# Notebook: a nanobody against a DnaA N-terminal domain-containing protein

The target is a DnaA N-terminal domain-containing protein from an unclassified member of the candidate division Zixibacteria; the sequence may be one domain of it. DnaA proteins initiate chromosome replication in bacteria.

Target sequence: MVKEGGNAFEQLPTGFEDQEEWQVEVYANLKRVSDWIAESIPGPKGERLLQVELDRKLDEYKEKSFGWMVKQAQKAQLNEVLCGQPDQKGQDMILSSTYLVSREQREDFRTVVRLLAKEYRSKGLVFECTGPRVPNDSVW

Starting nanobody (VHH), the first parent sequence: EVQLVESGGGLVQTGDSLRLSCAASGSLSDMIFMAWFRQAPGKQRELVARVGPGGSTIYADFAKVRFTISRDTAKQTVYLQMSSLRPEDTAVYYCAVIRISGSYWGQGTQVTVSS

Folding the sequences together gives this model.
């Protein structure tokens, strides 16, 4: 007799009927981002222009990352970015976002997050992806 | 570097079916979508259909009923099955591999649908 109870057979929670929540947080190592940019701004003015370029690049990275992830979701929300306690490695959170993802989109969504993380790693970003969670229908 | 080779275009009559193929050489490990676009004379290039890495598909409204995109992952090939073709489907059809860091495009294959 094959055991059907326990871990191998479980009903899906009501919140997973077709959709699930995923959260993505993106962190920047500001030194690494700055190092990546600095090769394009030589000379004595580079330090001042570097700060302007840093802010511009962080905005660009946020916008592009969010744009790719939202394309793989039914809905998305931008969360308030929490300041004051970056991780112990000196990284600052630059994006916090939550996505409503259908079961059919799950693998596409996770693949895009992985590819974004790979693309931006050398540019100083780290992606943290959490999920799936039961959707909070009072939010959507 | 990825190169894309489209095939299967041609001259057909209204109501005919046609299957386009696009074979990719090179690594697709950083691909998000394989897609078909088309461009008719005097018009902008437009999405026909795309397929994601998990197999989900999206179609333009004009294609939803009559066209089917599919992919053979082992052959790194994407197909567009077109049925019930109409003269307004006449266009150059382009294969694309869409990536975060930029896209690769094929040279296009002509589809001409006569009355």
């Amino acid at each position: 007799m094959v055991k059907e109870g326990g871990n191998a057979f479980e009903q899906l929670p009501t919140g997973f009927e077709d959709q699930e929540e995923w959260q993505v947080e993106v962190y920047a190592n500001l030194k690494r981002v700055s190092d990546w940019i600095a090769e394009s701004i030589p000379g004595p003015k580079g330090e001042r222009l570097l700060q302007v370029e840093l802010d511009r690049k962080l905005d660009e990275y946020k916008e592009k990352s969010f744009g790719w992830m939202v394309k793989q979701a039914q809905k998305a929300q931008l969360n308030e970015v929490l300041c004051g306690q970056p991780d112990q490695k000196g990284q600052d959170m630059i994006l916090s976002s939550t996505y409503l993802v259908s079961r059919e989109q799950r693998e596409d969504f996770r693949t895009v997050v992985r590819l974004l993380a790979k693309e931006y790693r050398s540019k100083g970003l780290v992606f943290e992806c959490t999920g799936p969670r039961v959707p909070n229908d009072s939010v959507w | 570097e990825v190169q894309l080779v489209e095939s299967g275009g041609g001259l057909v009559q209204t109501g005919d079916s046609l299957r386009l193929s696009c074979a990719a050489s090179g690594s697709l490990s950083d691909m998000i979508f394989m897609a078909w676009f088309r461009q008719a004379p005097g018009k902008q290039r437009e999405l026909v259909a795309r397929v994601g890495p998990g197999g989900s598909t999206i179609y333009a409204d004009f294609a939803k009923v009559r066209f089917t995109i599919s992919r053979d992952t082992a052959k790194q090939t994407v197909y567009l099955q077109m049925s019930s073709l109409r003269p307004e489907d006449t266009a150059v059809y382009y294969c694309a591999v869409i990536r975060i860091s930029g896209s690769y495009w094929g040279q296009g294959t002509q589809v001409t649908v006569s009355s």

Both chains are numbered sequentially from their first residue, so the nanobody numbers follow no antibody scheme. Nothing here was tested at the bench: the structures and the effects on binding alike are model predictions.

The modelled site is helical. Target residues Trp68, Lys71 and Gln72 lie along one stretch, and Glu104 through Glu119 supply the rest, with an apolar patch (Val112, Leu115, Leu116) beside an acidic one (Glu104, Glu107, Asp108). In the starting pose, binder Ile32 in CDR1 packs against Trp68 and Val112. In CDR3, Ile98 packs against Trp68, while Ile100 reaches Trp68, Leu115, Leu116 and Glu119. CDR2 covers Asp108: Pro53 packs on it and on Thr111, Gly54 hydrogen-bonds to it through its backbone, and Ser56 hydrogen-bonds to it as well.

## Step 1: Ile58→Val

Ile58→Val appears beneficial to binding in the prediction, and it is carried into the parent sequence. Residue 58, at the end of CDR2, has no steady contact with the target before or after the edit. The visible change is elsewhere: binder Phe33 now packs on target Gln72. Valine is slightly smaller than isoleucine, so a small indirect adjustment is possible, but the contacts do not establish one.

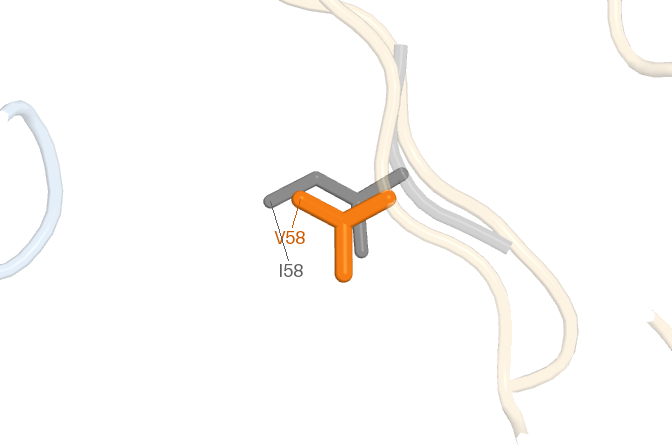
Close-up of Ile58→Val, with the old side chain in gray and the new one in orange; target residues would be blue, but none is close enough to be drawn. Only one of the repeated predictions is pictured each time, with dashes for its possible hydrogen bonds; some don't hold up in repeat predictions, and the text doesn't count them.

## Step 2: Ile32→Val, Ile100→Val and Ser101→Val

The binder bearing Ile32→Val, Ile100→Val and Ser101→Val is predicted to underperform the parent sequence by a wide margin, so the parent stays. Before the edits, Ile32 packs on Trp68 and Val112, Ile100 covers Trp68, Leu115, Leu116 and Glu119, and Ser101 only grazes Glu119. Afterwards the model finds no pose it trusts, so new contacts cannot be read. Two of the edits shorten apolar side chains at the hydrophobic patch, which may cost packing, but the three came together and their shares cannot be separated.

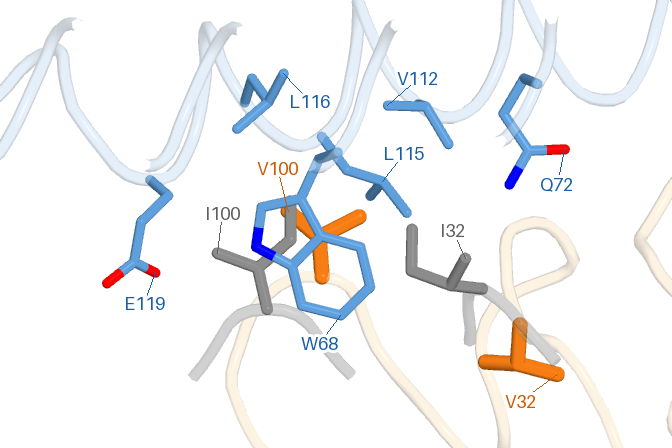
Close-up of Ile100→Val and Ile32→Val laid onto the earlier design's pose, with target residues Trp68, Gln72, Val112, Leu115, Leu116 and Glu119.

## Step 3: Ile100→Leu

As a variant of the parent sequence, Ile100→Leu is predicted to be a weaker binder of the target, and it is set aside. The leucine packs on the same four residues as the isoleucine did: Trp68, Leu115, Leu116 and Glu119. Gly55 even gains a backbone hydrogen bond to Asp108. The two side chains are equally apolar and differ only in shape, and the contact pattern does not explain the loss.

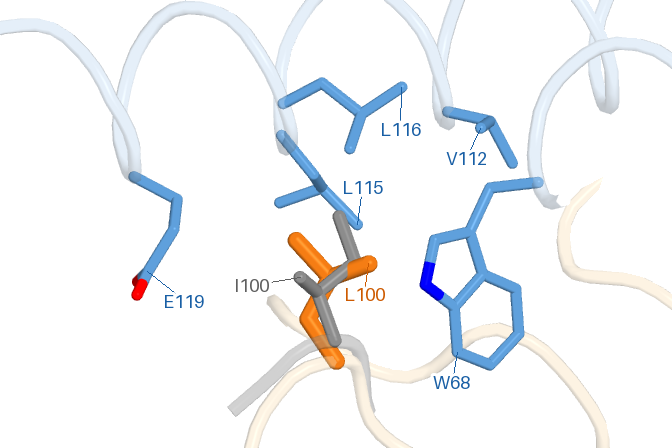
Close-up of Ile100→Leu, with target residues Trp68, Val112, Leu115, Leu116 and Glu119.

## Step 4: Gly55→Arg

Predicted affinity class for Gly55→Arg: unaltered. The parent sequence is kept. Gly55, in the CDR2 loop, lies at the edge of Asp108's reach, and the arginine makes no more of that residue than the glycine did. A positive charge near an acidic residue might be expected to help, but here the long side chain forms no firm contact, which fits the flat result.

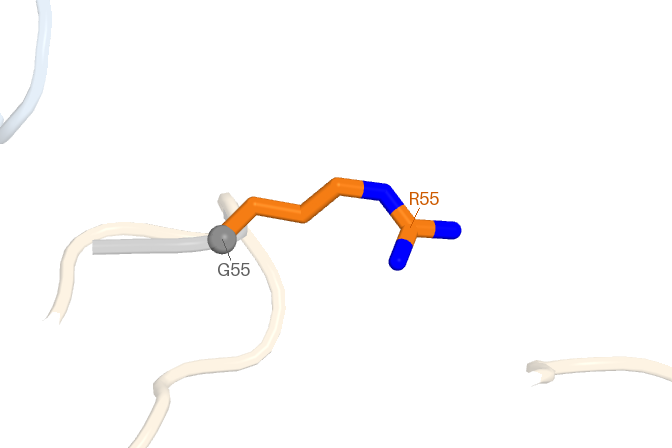
Close-up of Gly55→Arg, where no target residue is close enough to be drawn.

## Step 5: Arg99→Ser

Now, when it comes to Arg99→Ser, predicted binding to the target gets worse, and the parent sequence stands. Arg99 sits in CDR3 between the two packing isoleucines and makes only marginal contact with Trp68; serine does the same. Phe33 meanwhile gains packing on Trp68, so the listed contacts do not account for the decline. Losing a positive charge near a partly acidic surface is one possible cause.

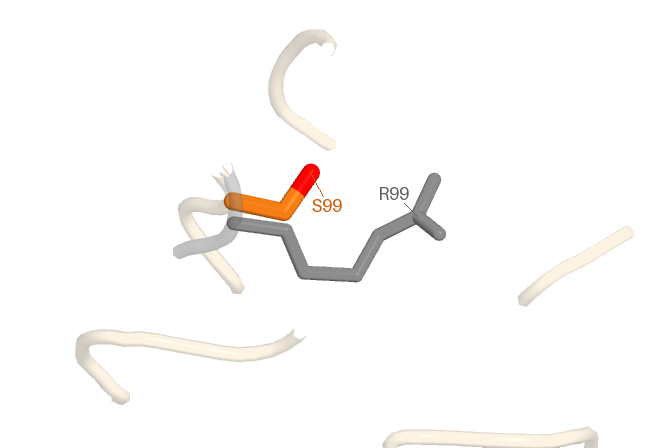
Close-up of Arg99→Ser, where no target residue is close enough to be drawn.

## Step 6: Met31→Leu, Ile32→Trp and Phe33→Thr

Together, Met31→Leu, Ile32→Trp and Phe33→Thr appear strongly detrimental to binding in the prediction, and none is kept. In the parent sequence, Met31 lightly touches Thr111 and Leu115, Ile32 packs on Trp68 and Val112, and Phe33 packs on Gln72. With all three CDR1 residues changed, the model no longer settles on a reliable pose. Tryptophan is much bulkier than isoleucine, and threonine lacks phenylalanine's aromatic ring; either could disturb the fit, but this step cannot say which matters.

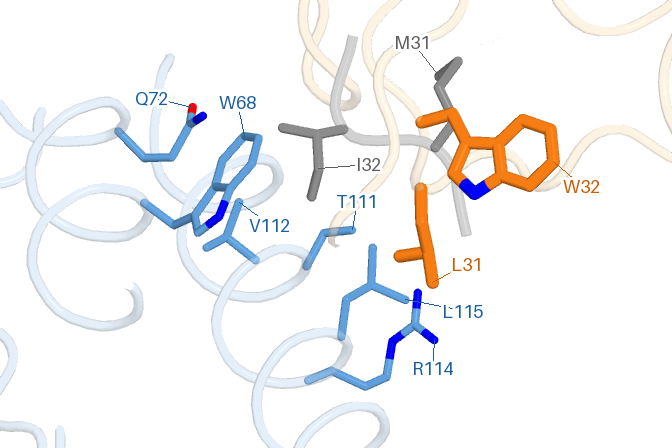
Close-up of Ile32→Trp and Met31→Leu laid onto the earlier design's pose, with target residues Trp68, Gln72, Thr111, Val112, Arg114 and Leu115.

## Step 7: Arg50→Gln

The binder bearing Arg50→Gln is predicted to underperform the parent sequence, which therefore remains in place. Arg50, at the start of CDR2, has a slight contact with target Lys71. Glutamine has no steady contact with the target at all. It is shorter and uncharged, so lost reach is a reasonable inference.

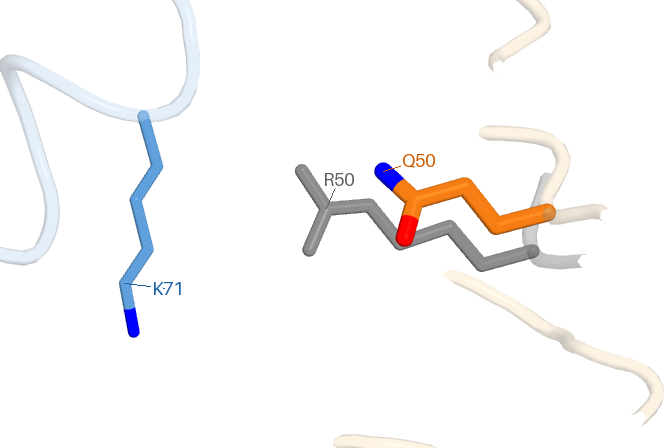
Close-up of Arg50→Gln, with target residue Lys71.

## Step 8: Gly52→Asn

As a variant of the parent sequence, Gly52→Asn is predicted to be a weaker binder of the target, and it is not adopted. Gly52 merely skims Asp108, whereas the asparagine packs on it. That local gain comes with a loss: Phe33 no longer packs on Gln72. The added bulk may shift how CDR2 and CDR1 share the surface.

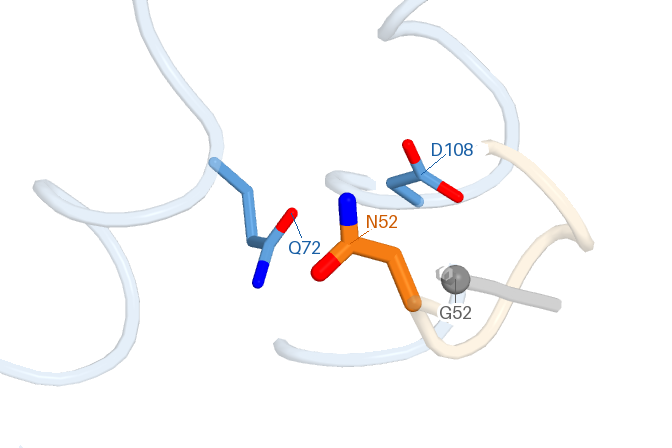
Close-up of Gly52→Asn, with target residues Gln72 and Asp108.

## Step 9: Phe33→Tyr

Predicted affinity class for Phe33→Tyr: unaltered. The parent sequence keeps its phenylalanine. Phe33 packs on Gln72; tyrosine forms a hydrogen bond to the same residue instead. The aromatic ring is retained and a polar group added, and the exchange of one contact for another seems to balance out.

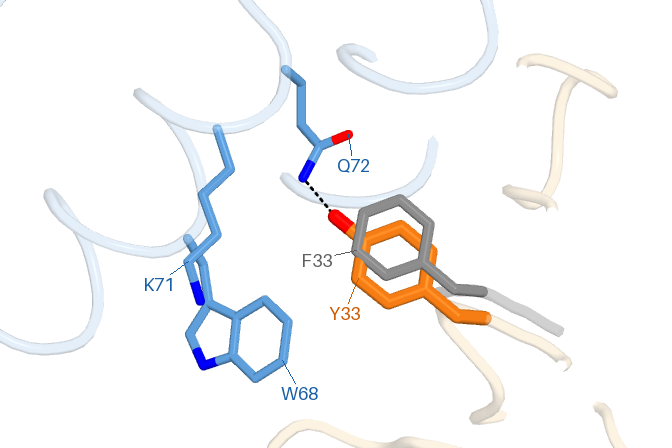
Close-up of Phe33→Tyr, with target residues Trp68, Lys71 and Gln72.

## Step 10: Ser56→Gly

Now, when it comes to Ser56→Gly, predicted binding to the target gets better, and the edit joins the parent sequence. Ser56 hydrogen-bonds to Asp108; Gly56 keeps a hydrogen bond to that residue through its own backbone. Nearby, the Arg50 side chain now hydrogen-bonds to the backbone of Lys71, and the Thr57 backbone to Glu104. Phe33 loses its packing on Gln72, keeping only a light touch. Removing the small side chain may let CDR2 settle more favorably.

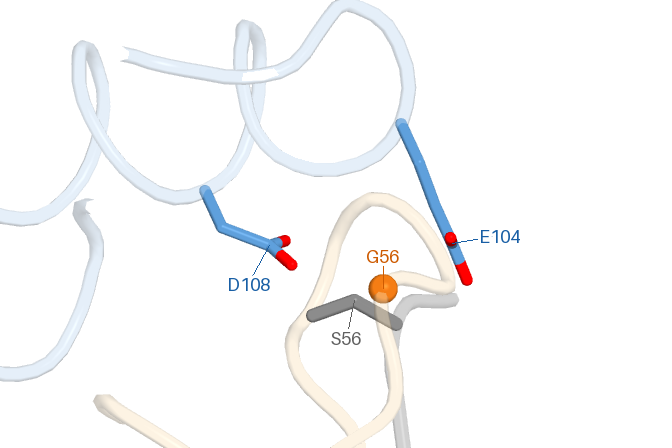
Close-up of Ser56→Gly, with target residues Glu104 and Asp108.

## Step 11: Phe33→Leu

Phe33→Leu appears strongly detrimental to binding in the prediction, and the parent sequence is unchanged. Phe33 has just a light touch on Gln72 here, and leucine has no steady contact. Gly55 gains a backbone hydrogen bond to Asp108, while Thr57 loses its own to Glu104. Leucine is apolar but not aromatic, so the ring may matter more than the sparse contacts suggest.

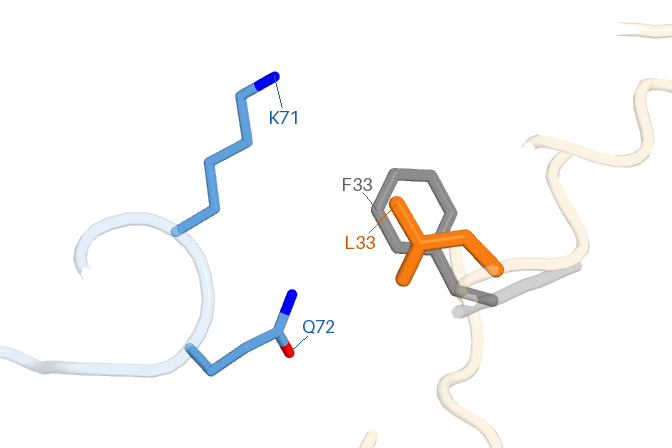
Close-up of Phe33→Leu, with target residues Lys71 and Gln72.

## Step 12: Met31→Leu, Gly54→Ala and Ile100→Leu

The binder bearing Met31→Leu, Gly54→Ala and Ile100→Leu is predicted to outperform the parent sequence, and all three edits are carried forward. Leu31 still brushes Leu115, though no longer Thr111. Ala54 keeps the backbone hydrogen bond to Asp108 and adds packing on Glu107 and Asp108, plausibly through its extra methyl group. Leu100 covers the same four residues as Ile100. Elsewhere, Pro53 gains packing on Asp108, and Gly55 and Thr57 gain backbone hydrogen bonds to Asp108 and Gln105; Ile32 gives up packing on Leu115. No single edit can claim the gain, and Ile100→Leu alone was predicted to weaken an earlier parent.

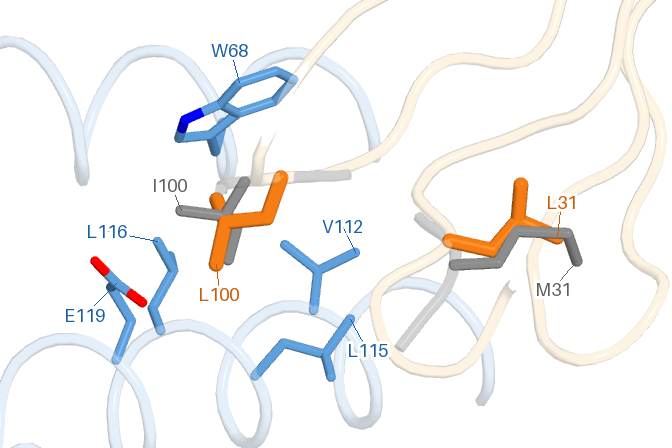
Close-up of Ile100→Leu and Met31→Leu, with target residues Trp68, Val112, Leu115, Leu116 and Glu119.

## Step 13: Arg50→Leu

As a variant of the parent sequence, Arg50→Leu is predicted to be a far weaker binder of the target, and it is rejected. The Arg50 side chain hydrogen-bonds to the backbone of Lys71. Leucine cannot form such a bond, which may explain the drop, although the model offers no dependable pose in which to check.

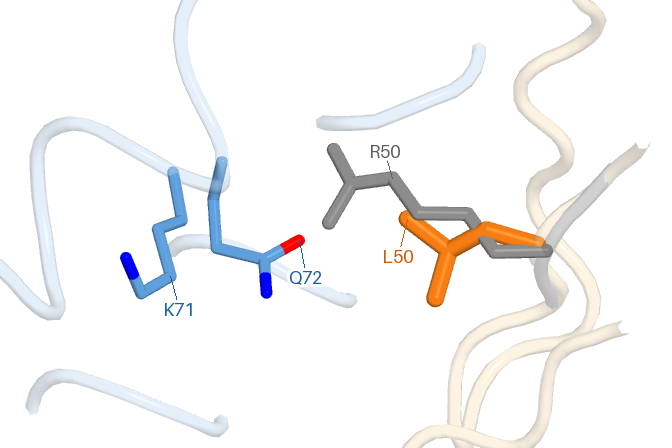
Close-up of Arg50→Leu laid onto the earlier design's pose, with target residues Lys71 and Gln72.

## Step 14: Gly52→Asp

Predicted affinity class for Gly52→Asp: severely compromised. The parent sequence retains Gly52, which lightly touches Asp108. The edit places a negative charge near that acidic residue, so repulsion is a likely contributor. The predicted complex is too uncertain to show where the new side chain goes.

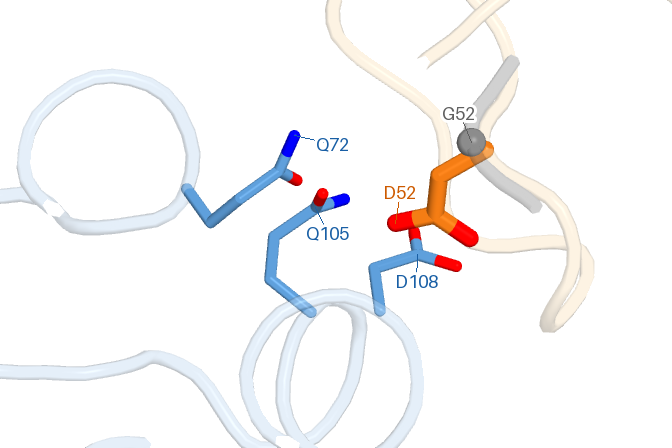
Close-up of Gly52→Asp laid onto the earlier design's pose, with target residues Gln72, Gln105 and Asp108.

## Step 15: Gly55→Met

Now, when it comes to Gly55→Met, predicted binding to the target gets much worse, and the edit is dropped. Gly55 now hydrogen-bonds to Asp108 through its backbone, a contact absent when arginine was tried here. The bulky, uncharged methionine may disturb this closer arrangement, but without a trustworthy pose that remains a guess.

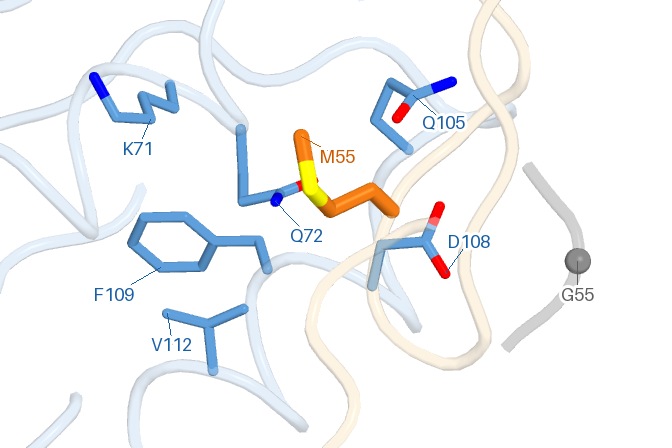
Close-up of Gly55→Met laid onto the earlier design's pose, with target residues Lys71, Gln72, Gln105, Asp108, Phe109 and Val112.

## The final design

The best design is the parent sequence left after step 12. It carries Met31→Leu, Gly54→Ala, Ser56→Gly, Ile58→Val and Ile100→Leu, and is predicted to bind far better than the starting nanobody.

Final sequence: EVQLVESGGGLVQTGDSLRLSCAASGSLSDLIFMAWFRQAPGKQRELVARVGPAGGTVYADFAKVRFTISRDTAKQTVYLQMSSLRPEDTAVYYCAVIRLSGSYWGQGTQVTVSS

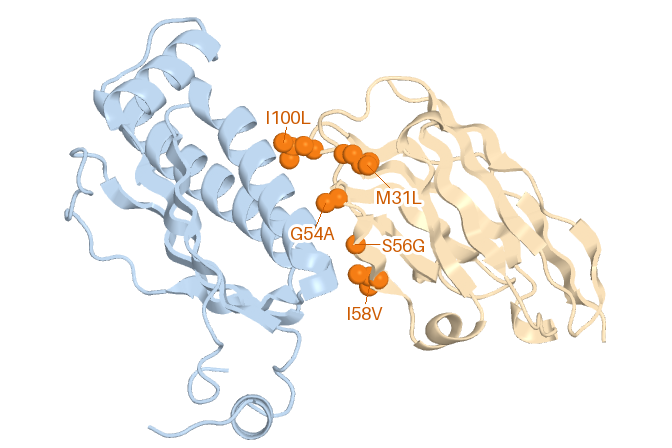
The whole final complex, with the target in pale blue, the binder in pale orange, and the side chains that differ from the start as orange spheres.

## What this target wants from a binder

The predictions favor an apolar core facing Trp68, Val112, Leu115 and Leu116. Binder positions 32, 98 and 100 supply it. Isoleucine serves at 32 and 98, though 98 was never varied. At 100, leucine is worse alone but acceptable within the final combination, so its value seems to depend on context. Shortening 32 and 100 to valine together is best avoided, though Ser101→Val shared that failure.

Position 33 favors an aromatic side chain: phenylalanine and tyrosine perform alike, while leucine fares far worse. Position 50 favors arginine, whose side chain can reach the backbone of Lys71; glutamine is worse and leucine much worse.

Around Asp108, the predictions favor a compact CDR2 loop that hydrogen-bonds through its backbone. Glycine is the best residue tried at 52, where asparagine hurts and aspartate hurts more. It also works at 56. Alanine at 54 adds packing, but its benefit was never isolated. At 55, arginine was neutral in an early parent and methionine highly unfavorable in a later one, so glycine is the safer choice. Above all, avoid adding negative charge beside Asp108 or bulk where the loop lies close to the target.